Side-chain swaps in a minibinder against a Streptomycetaceae PH domain-containing protein

The target was a PH domain-containing protein from Streptomycetaceae, and the sequence used may represent a single domain of it. Its site combined a largely hydrophobic helical surface with arginine-rich strands and loops.

Target sequence: MERVRFRPTWYQRLAPLLPGALLVTSLTIAAPLFSPTPAGPDFTFAAAVWLAVPTGLLLSARFGVTLTPTAAVVHNPRRRTIRWADVQGIRVESNMGVRQVVICEADGRLTRLRAPATGLLYQDAAFEEKFRTVGEWWLRHRGPQWTPLPQPWRGR

Starting 63-residue minibinder: DDYPPDYTEFDKMLDEALDEFFDLMEEIGMPFDPDNMSPVEDFIFYALFSFFLIKFIYENYLQ

This is the structural model for those sequences.
């Protein structure tokens, strides 16, 4: 059974997590220098932040879309299956400088994929090829009974 | 039935934990929209889910 899976790169997984965690840690170390108390750094909040890093890395390994002959299986991070017959369009939308593949569904729902995606500090060199591949899979597998619906004026 | 390749029992456990987590967040009035999350929402989600996941694993698989 033929299947194709698109996931974030290692860089894309780390970029949203590490700069913030490092900033919080740096501020935690620096804060006693501006305080009149003799107490050392309090790492309680920083420890909670660093707990989020491995959780984010774990979940981000699963992000993206799996292209199967019947459906797109999306992890955003909740697993959701979108049948190709229920898809009305696949397009690229920009959100806060990040371009993402978006699946337009027959009921008007827009599902933004966490991968494929690309942006200035979130680069995926193969983004255009991945976007084309998702579109080609939809066209190949949507079935002979698929009918276009007017999407741009229909959804909320 | 249409699982990604190399889908393990751990991945199925994560699906179950995520479903319970999102249901819980909606019940207490803090819903996350998994299809449209900001970077701040992602961070909050990861932090809260890490505590939930530890509890979930302990209660269902390690006692």
């Amino acid at each position: 059974m033929e299947r194709v899976r698109f996931r974030p790169t290692w860089y894309q997984r780390l970029a949203p997590l590490l700069p913030g965690a490092l900033l919080v840690t740096s501020l935690t170390i620096a804060a006693p220098l501006f305080s009149p108390t003799p107490a050392g750094p309090d790492f309680t909040f920083a420890a909670a932040v660093w707990l989020a890093v491995p959780t984010g890395l774990l979940l981000s390994a699963r992000f993206g879309v799996t292209l199967t002959p019947t459906a797109a299986v999306v992890h955003n991070p909740r697993r959701r299956t979108i049948r190709w017959a229920d898809v009305q369009g696949i397009r690229v939308e920009s959100n806060m400088g990040v371009r993402q593949v978006v699946i337009c569904e027959a009921d008007g729902r827009l599902t933004r994929l966490r991968a494929p995606a690309t942006g200035l500090l979130y680069q995926d060199a193969a983004f255009e090829e991945k976007f084309r591949t998702v579109g080609e899979w939809w066209l190949r597998h949507r079935g002979p009974q698929w009918t276009p619906l007017p999407q741009p004026w229909r959804g909320r | 039935d249409d699982y990604p390749p190399d889908y393990t029992e751990f991945d199925k456990m994560l699906d179950e934990a995520l479903d319970e987590f999102f249901d819980l967040m909606e019940e207490i009035g803090m819903p996350f929209d998994p299809d449209n999350m900001s970077p701040v929402e992602d961070f909050i989600f990861y932090a809260l889910f890490s505590f939930f996941l530890i509890k979930f694993i302990y209660e269902n698989y390690l006692q």

Every structure and binding outcome reported here came from computation rather than experiment.

In the starting model, binder helix 1 laid Phe10, Leu14 and Leu18 against target Leu58 and Leu59, while its Asp15, Asp19 and Asp23 formed salt bridges with target Arg62 and Arg78. A connecting loop led to binder helix 2, which covered the hydrophobic surface around target Leu51, Ala52 and Leu59. Each design was made from, and compared with, the incumbent, meaning the best design up to that point. Residues below belong to the binder unless assigned to the target.

1. Asp19→Ala, Asp23→Val and Tyr46→Val together underperformed the starting design in silico. Both aspartates had paired with target Arg78, and Tyr46 had rested on target Leu17, Ala52, Gly56 and Leu59. The variant could not be placed reliably, so the cost may have come from lost charge, lost packing or both.

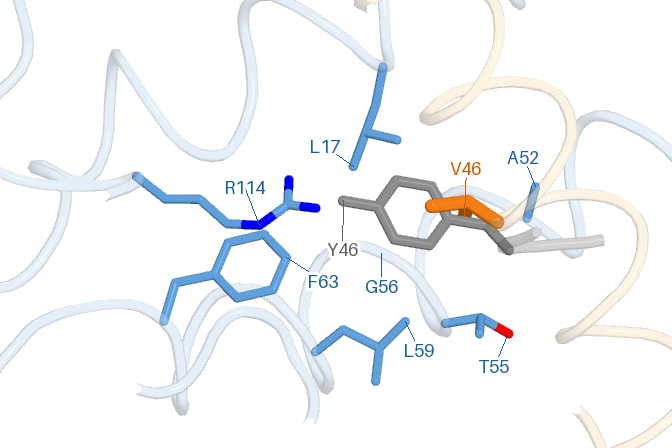
Tyr46→Val, with the old side chain in gray, the new one in orange and target residues, including Leu17, Ala52 and Leu59, in blue. Here and below, any dashes link polar atoms that lie close in one sampled model; the text goes by what most predictions agree on, which may be fewer bonds.

2. With Asp2→Leu and Leu14→Gln, predicted affinity was essentially unchanged, and the starting design was retained. Leu2 still met target Thr68 but lacked the aspartate's hydrogen bond to target Thr70, while Gln14 kept contact with target Arg62 and lost target Leu58. A new salt bridge from Asp35 to target Arg80 may have offset these losses.

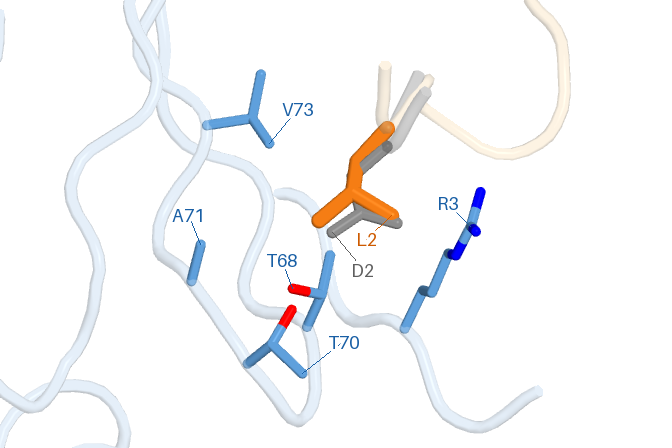
Asp2→Leu beside target Arg3, Thr68 and Thr70.

3. The pair Asp11→Ile and Leu53→Ala was computed to be strongly unfavorable. Asp11 had only grazed target Arg62, as Leu53 had target Leu58, yet no dependable binding arrangement emerged. Such marginal contacts did not explain so large a loss.

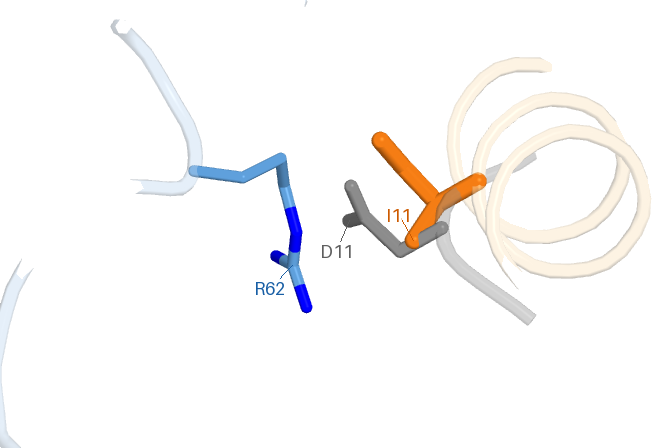
Asp11→Ile beside target Arg62.

4. After Phe22→Ile and Asp35→Trp, predicted affinity fell. Ile22 touched target Arg78 but, unlike the ring it replaced, missed target Pro77. Trp35 gave up a salt bridge to target Arg109, instead lying against target Arg78, Arg79 and Arg80 and making a backbone hydrogen bond to target Asn76. The new contacts apparently did not repay the loss of the charge pair or the ring.

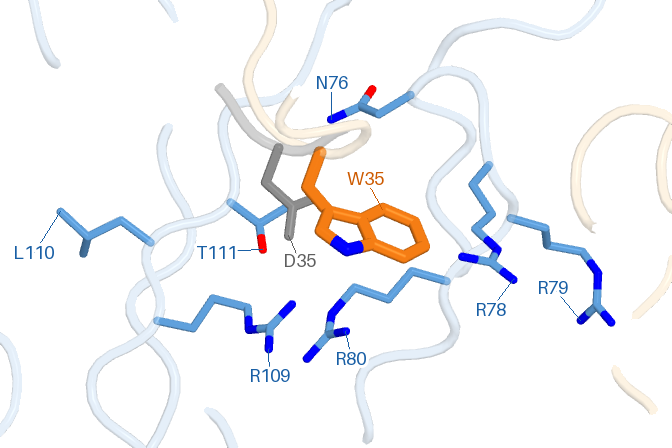
Asp35→Trp among target Arg78, Arg79, Arg80 and Arg109.

5. A design carrying Asp15→Ser, Pro34→Ile and Phe49→Asn was predicted to bind far worse. The swaps removed a salt bridge to target Arg62, a rigid loop residue beside target Arg78 and an aromatic ring on target Leu59. Any of these could have mattered, and the model was too uncertain to show what replaced them.

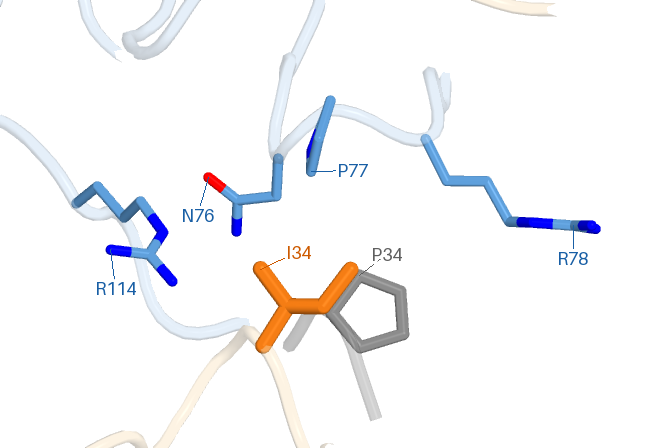
Pro34→Ile near target Asn76, Pro77 and Arg78.

6. The charge reversals Asp15→Lys and Asp19→Arg underperformed in silico. The aspartates had bridged to target Arg62 and Arg78, respectively, whereas neither basic replacement found a steady partner. The binder shifted, and its N-terminal loop lost contacts with target Arg3, Arg5 and Thr70. Repulsion from the target's arginines was the likely cause.

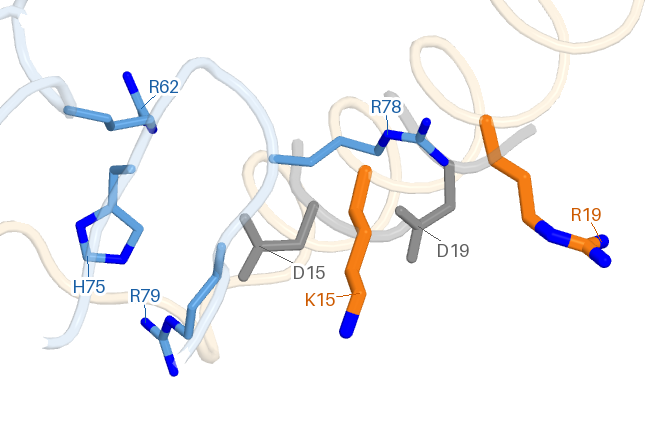
Asp15→Lys and Asp19→Arg with target Arg62, Arg78 and Arg79.

7. Combining Pro5→Lys, Phe22→Gln and Asp23→Gln lowered predicted affinity. Pro5 had merely brushed target Arg3, but Phe22 had covered target Pro77 and Arg78, and Asp23 had paired with that arginine. No trustworthy complex was obtained, although a looser hold on this target loop was a plausible explanation.

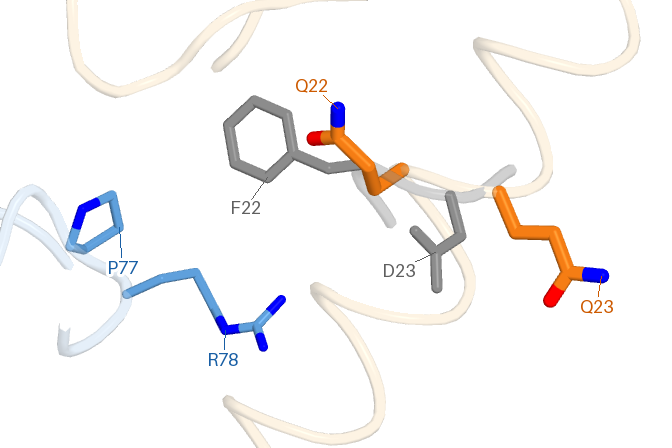
Phe22→Gln and Asp23→Gln beside target Pro77 and Arg78.

8. Asp15→Ala, Phe22→Gln and Asn36→Gly were computed to be highly unfavorable as a set. They removed the acid facing target Arg62 and the ring on target Pro77 and Arg78, while Asn36 had made only glancing contact with target Asn95 and Arg112. The variant's position was unresolved. Glycine may have added loop flexibility to the losses in helix 1.

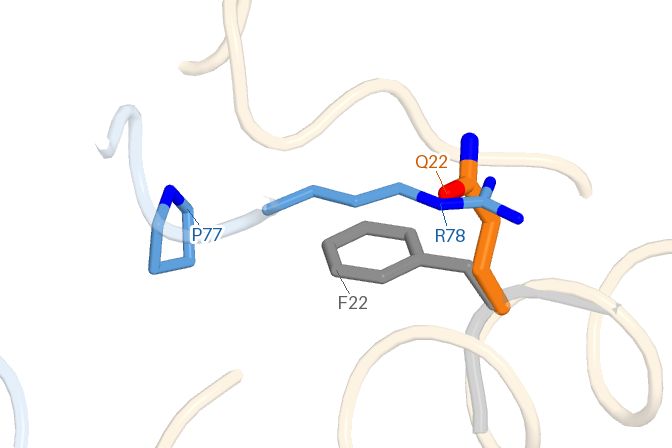
Phe22→Gln near target Pro77 and Arg78, with the variant superimposed on the earlier design's pose.

9. The design with Phe22→Tyr and Val40→Glu outperformed the starting design in silico and became the incumbent. Tyr22 kept an aromatic ring against target Arg78, though no longer against target Pro77, and position 40 had no stable target contact before or after. The contacts did not account for the gain, but an extra negative charge may have suited this basic site.

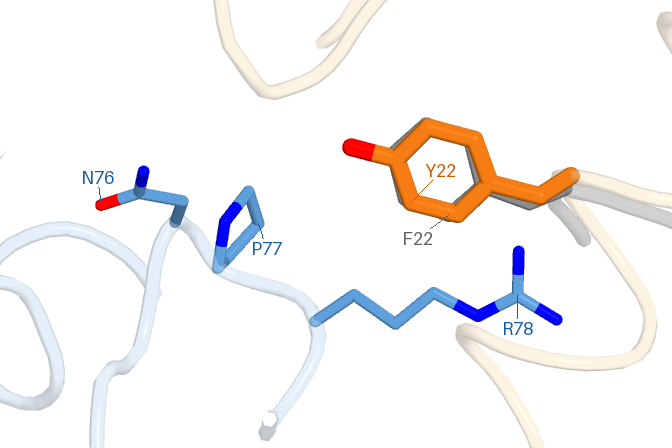
Phe22→Tyr beside target Asn76, Pro77 and Arg78.

10. On introducing Asp15→Ser and Leu18→Ala, predicted affinity fell sharply. In the incumbent, Asp15 bridged target Arg62 and Arg79, and Leu18 sat against target Leu59 and Pro77. The variant had no reliable placement, probably because the two small side chains supplied neither the charge nor the nonpolar bulk that anchored the middle of helix 1.

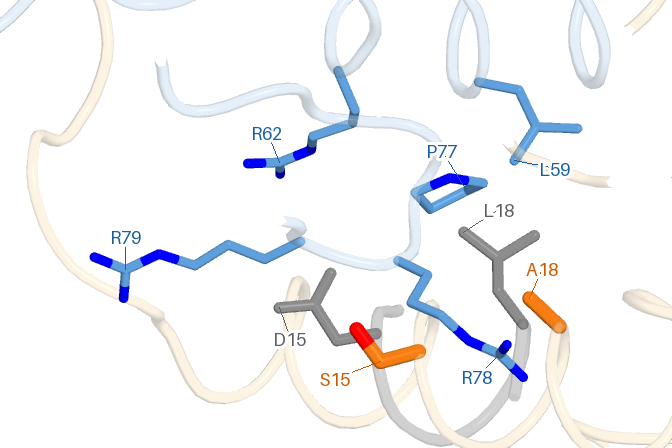
Leu18→Ala and Asp15→Ser with target Leu59, Arg62, Pro77 and Arg79.

11. Met37→Phe and Phe45→Met were computed to be favorable, and both were carried forward. Met37 had scarcely reached target Arg114, whereas Phe37 packed against target Gln100, Arg112 and Arg114. Met45 held on to target Pro77 but not target Leu59. Aromatic rings pack well against arginine side chains, which made Phe37 the likelier contributor, although the swaps were not tested separately.

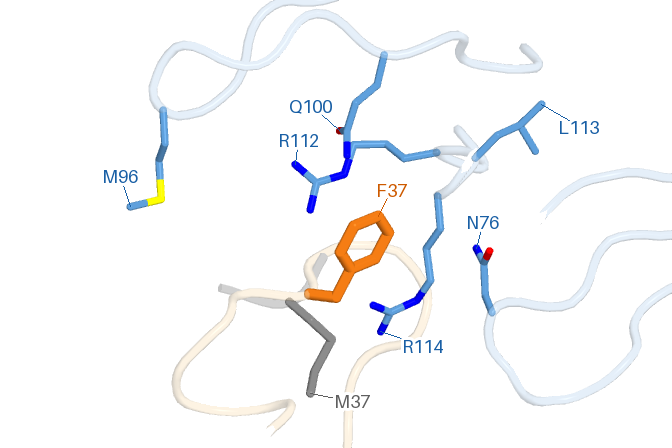
Met37→Phe among target Gln100, Arg112 and Arg114.

12. With Tyr22→Phe, Met45→Phe and Ser50→Pro, the binder was predicted to bind much worse. The first two swaps restored starting residues near target Arg78 and Pro77. Ser50 had touched target Leu51 and hydrogen-bonded to target Thr55. Proline lacks that hydroxyl and tends to disrupt helices, so it was the leading suspect, but there was no credible pose in which to check this.

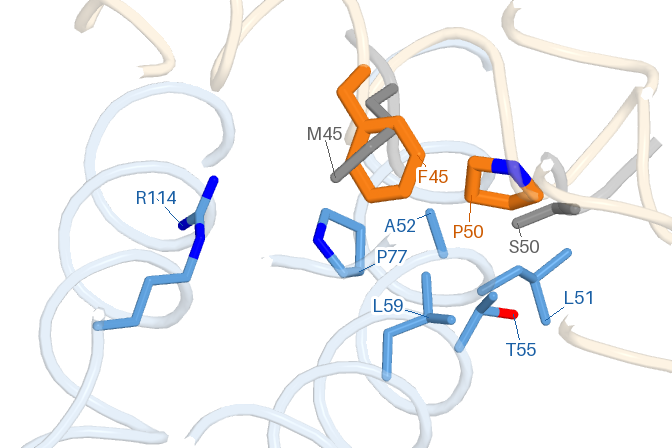
Ser50→Pro and Met45→Phe with target Leu51, Thr55, Leu59 and Pro77.

13. Asp19→Glu paired with Tyr46→Ala underperformed the incumbent in silico. Glu19 preserved the salt bridge to target Arg78, but Asp23 lost its own. Tyr46 had spanned target Leu17, Ala52, Thr55, Gly56 and Leu59, of which alanine reached only Ala52, and the hydrogen bond from Ser50 to target Thr55 also disappeared. Either the reduced packing or the longer acid could have been responsible.

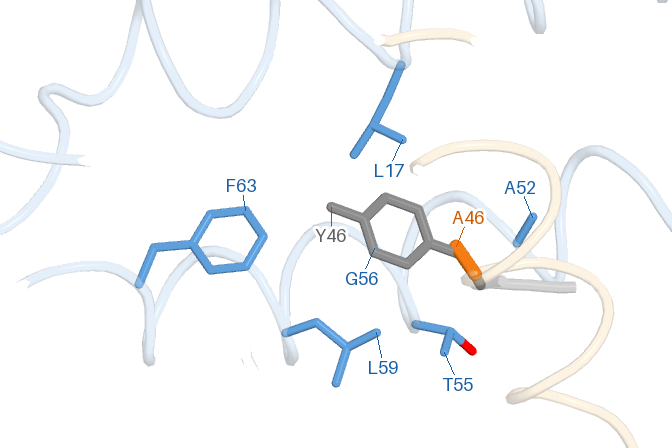
Tyr46→Ala facing target Leu17, Ala52, Thr55 and Leu59.

14. The swaps Asp6→Asn and Phe49→Tyr reduced predicted affinity. Asp6 had formed salt bridges with target Arg5 and Arg7, while neutral Asn6 made no lasting contact. Tyr49 lay on target Thr55 and Leu59 just as phenylalanine had. The lost charge was the more evident explanation, though a hydroxyl near a nonpolar surface may also have carried a cost.

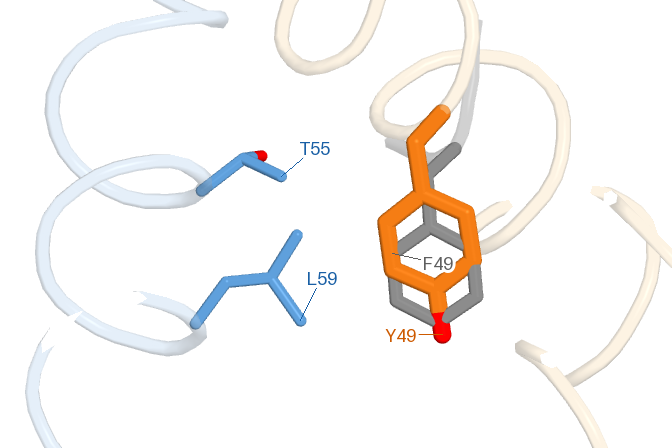
Phe49→Tyr against target Thr55 and Leu59.

15. A design combining Phe37→Val, Asp42→Asn and Phe51→Tyr was predicted to bind worse. Val37 lost the ring's packing on target Gln100, Arg112 and Arg114. Asn42 made a hydrogen bond to target Arg114 in place of a salt bridge, and Tyr51 no longer engaged target Leu51. Each swap eroded a contact, so the penalty may have been shared.

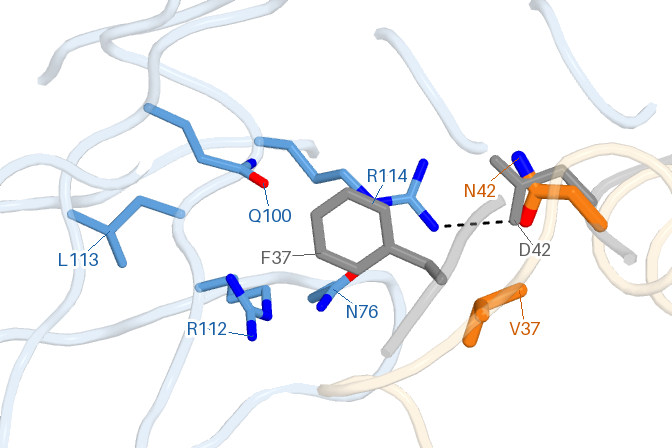
Phe37→Val and Asp42→Asn near target Gln100, Arg112 and Arg114.

16. Two aromatic-to-aliphatic swaps, Phe10→Leu and Phe37→Leu, were computed to be unfavorable. Leu10 only skimmed target Leu58, on which Phe10 had packed, and Leu37 traded the ring's contacts for faint ones with target Asn76 and Arg114. Hydrophobicity without a broad, flat ring seemed insufficient at one or both positions.

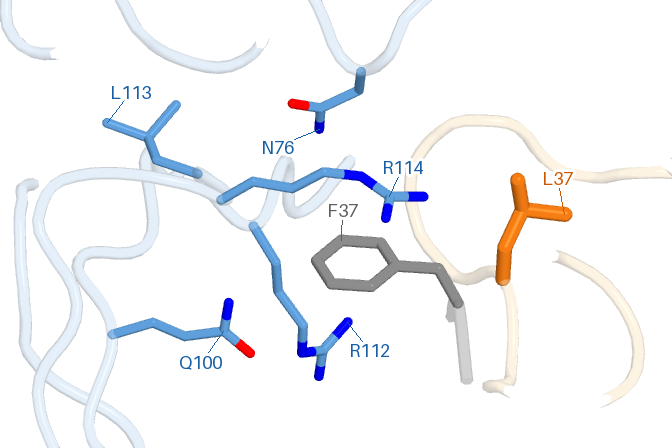
Phe37→Leu near target Asn76, Gln100, Arg112 and Arg114.

17. Leu18→Lys with Ser50→Val underperformed by a wide margin in silico. Leu18 had occupied a nonpolar spot at target Leu59 and Pro77, and Ser50 had offered a hydrogen bond to target Thr55 that a valine side chain cannot make. The variant's binding mode was undetermined. Partly burying a positive charge near target arginines was probably costly, although valine may have contributed.

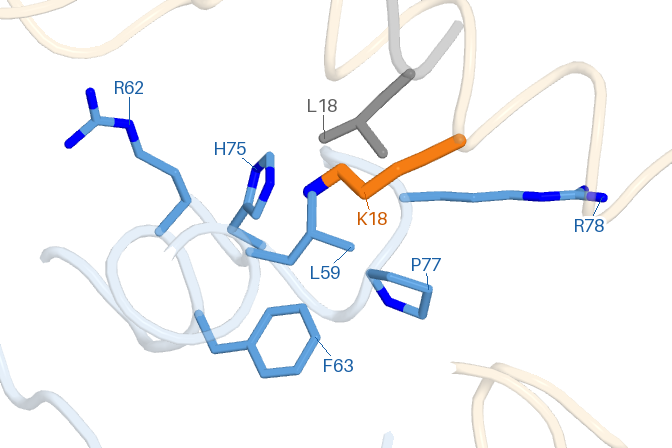
Leu18→Lys among target Leu59, Arg62, Pro77 and Arg78.

18. After Tyr22→Phe, Ser38→Tyr and Tyr46→Ser, predicted affinity rose, giving a new incumbent. Ser38 had lacked a steady partner, but Tyr38 packed against target Asn95 and Arg112 and hydrogen-bonded to the latter. The ring at position 22 switched from target Arg78 to target Pro77. In the connecting loop, Asp33 gained a salt bridge to target Arg109, and Pro34 a backbone hydrogen bond to target Arg78. Ser46 retained only target Ala52 from the tyrosine's broad footprint, suggesting that a better-seated loop outweighed the packing given up there.

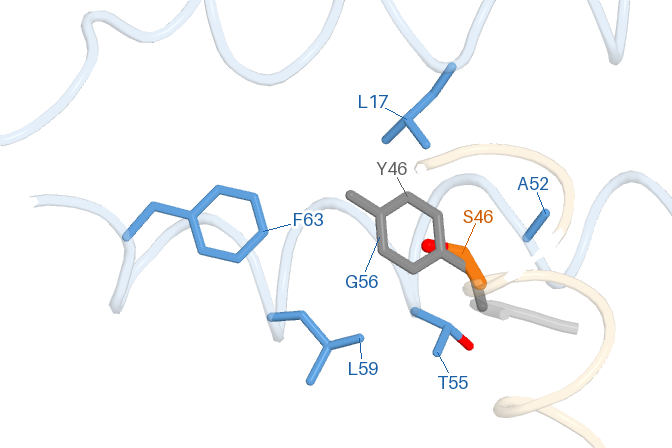
Tyr46→Ser facing target Leu17, Ala52, Thr55 and Leu59.

19. Pro4→Asp, Phe37→Met and Tyr38→Asp produced a large fall in predicted affinity and were not kept. Asp4 formed a salt bridge with target Arg3, whereas proline had only lightly touched target Arg5 and Thr66. However, Phe37, which in the incumbent lay on target Pro77 and made backbone hydrogen bonds to target Asn76, gave way to a methionine with little contact. Asp38 lost the hold on target Asn95 and Arg112, and Tyr7 lost its hydrogen bonds to target Arg62 and His75. Added negative charge apparently could not replace the two loop rings.

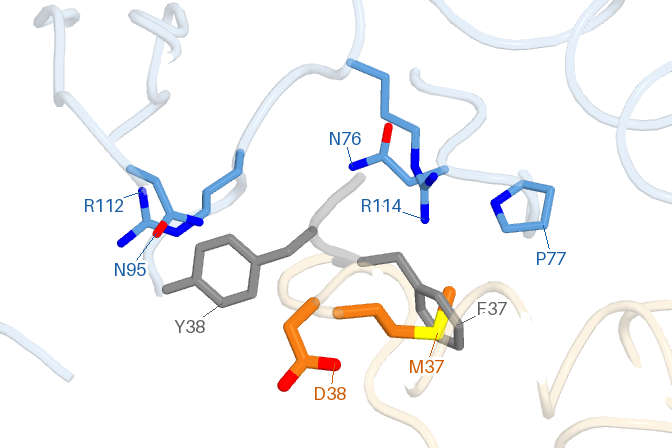
Phe37→Met and Tyr38→Asp with target Asn76, Pro77, Asn95 and Arg112.

Design 18 was the best overall and was predicted to bind far better than the starting design. It carried Met37→Phe, Ser38→Tyr, Val40→Glu, Phe45→Met and Tyr46→Ser, with position 22 restored to phenylalanine. Its interface was modelled with confidence.

Final sequence: DDYPPDYTEFDKMLDEALDEFFDLMEEIGMPFDPDNFYPEEDFIMSALFSFFLIKFIYENYLQ

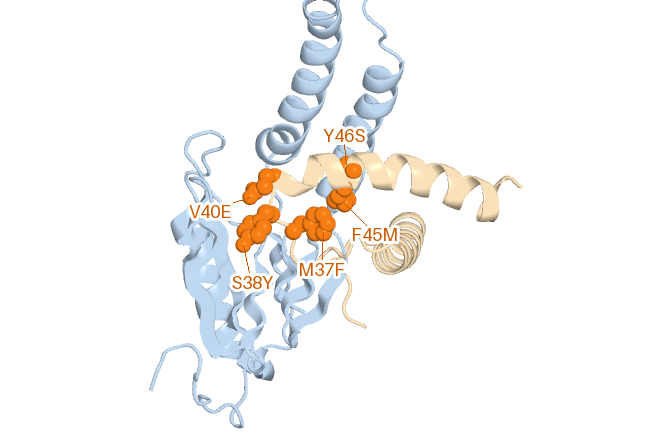
The final complex, with the target in pale blue, the binder in pale orange and side chains that differ from the start as orange spheres.

Because every design contained several swaps, the preferences of individual positions remained inferences. The predictions favored acids placed directly opposite target arginines: Asp6 at target Arg5, Asp15 at target Arg62 and Arg79, Asp19 at target Arg78, Asp33 and Asp35 at target Arg109, and Asp42 at target Arg114. They also favored aromatic rings at positions 22, 37 and 38, against the surface formed by target Pro77, Asn95 and Arg112. Glu40 added a hydrogen bond to target Asn95 in the final model.

Over the target's helices, the favored binder presented a mostly nonpolar face of Phe10, Leu18, Phe43, Met45, Phe49 and Phe51, with a small serine at position 50. Positions 2 and 14 appeared tolerant, and position 46 did not need a large ring in the final context. The predictions argued against neutralizing or reversing the interface acids, especially Asp15, against shrinking or charging Leu18, against proline in the middle of helix 2, and against exchanging the rings at positions 22, 37 and 38 for nonaromatic side chains.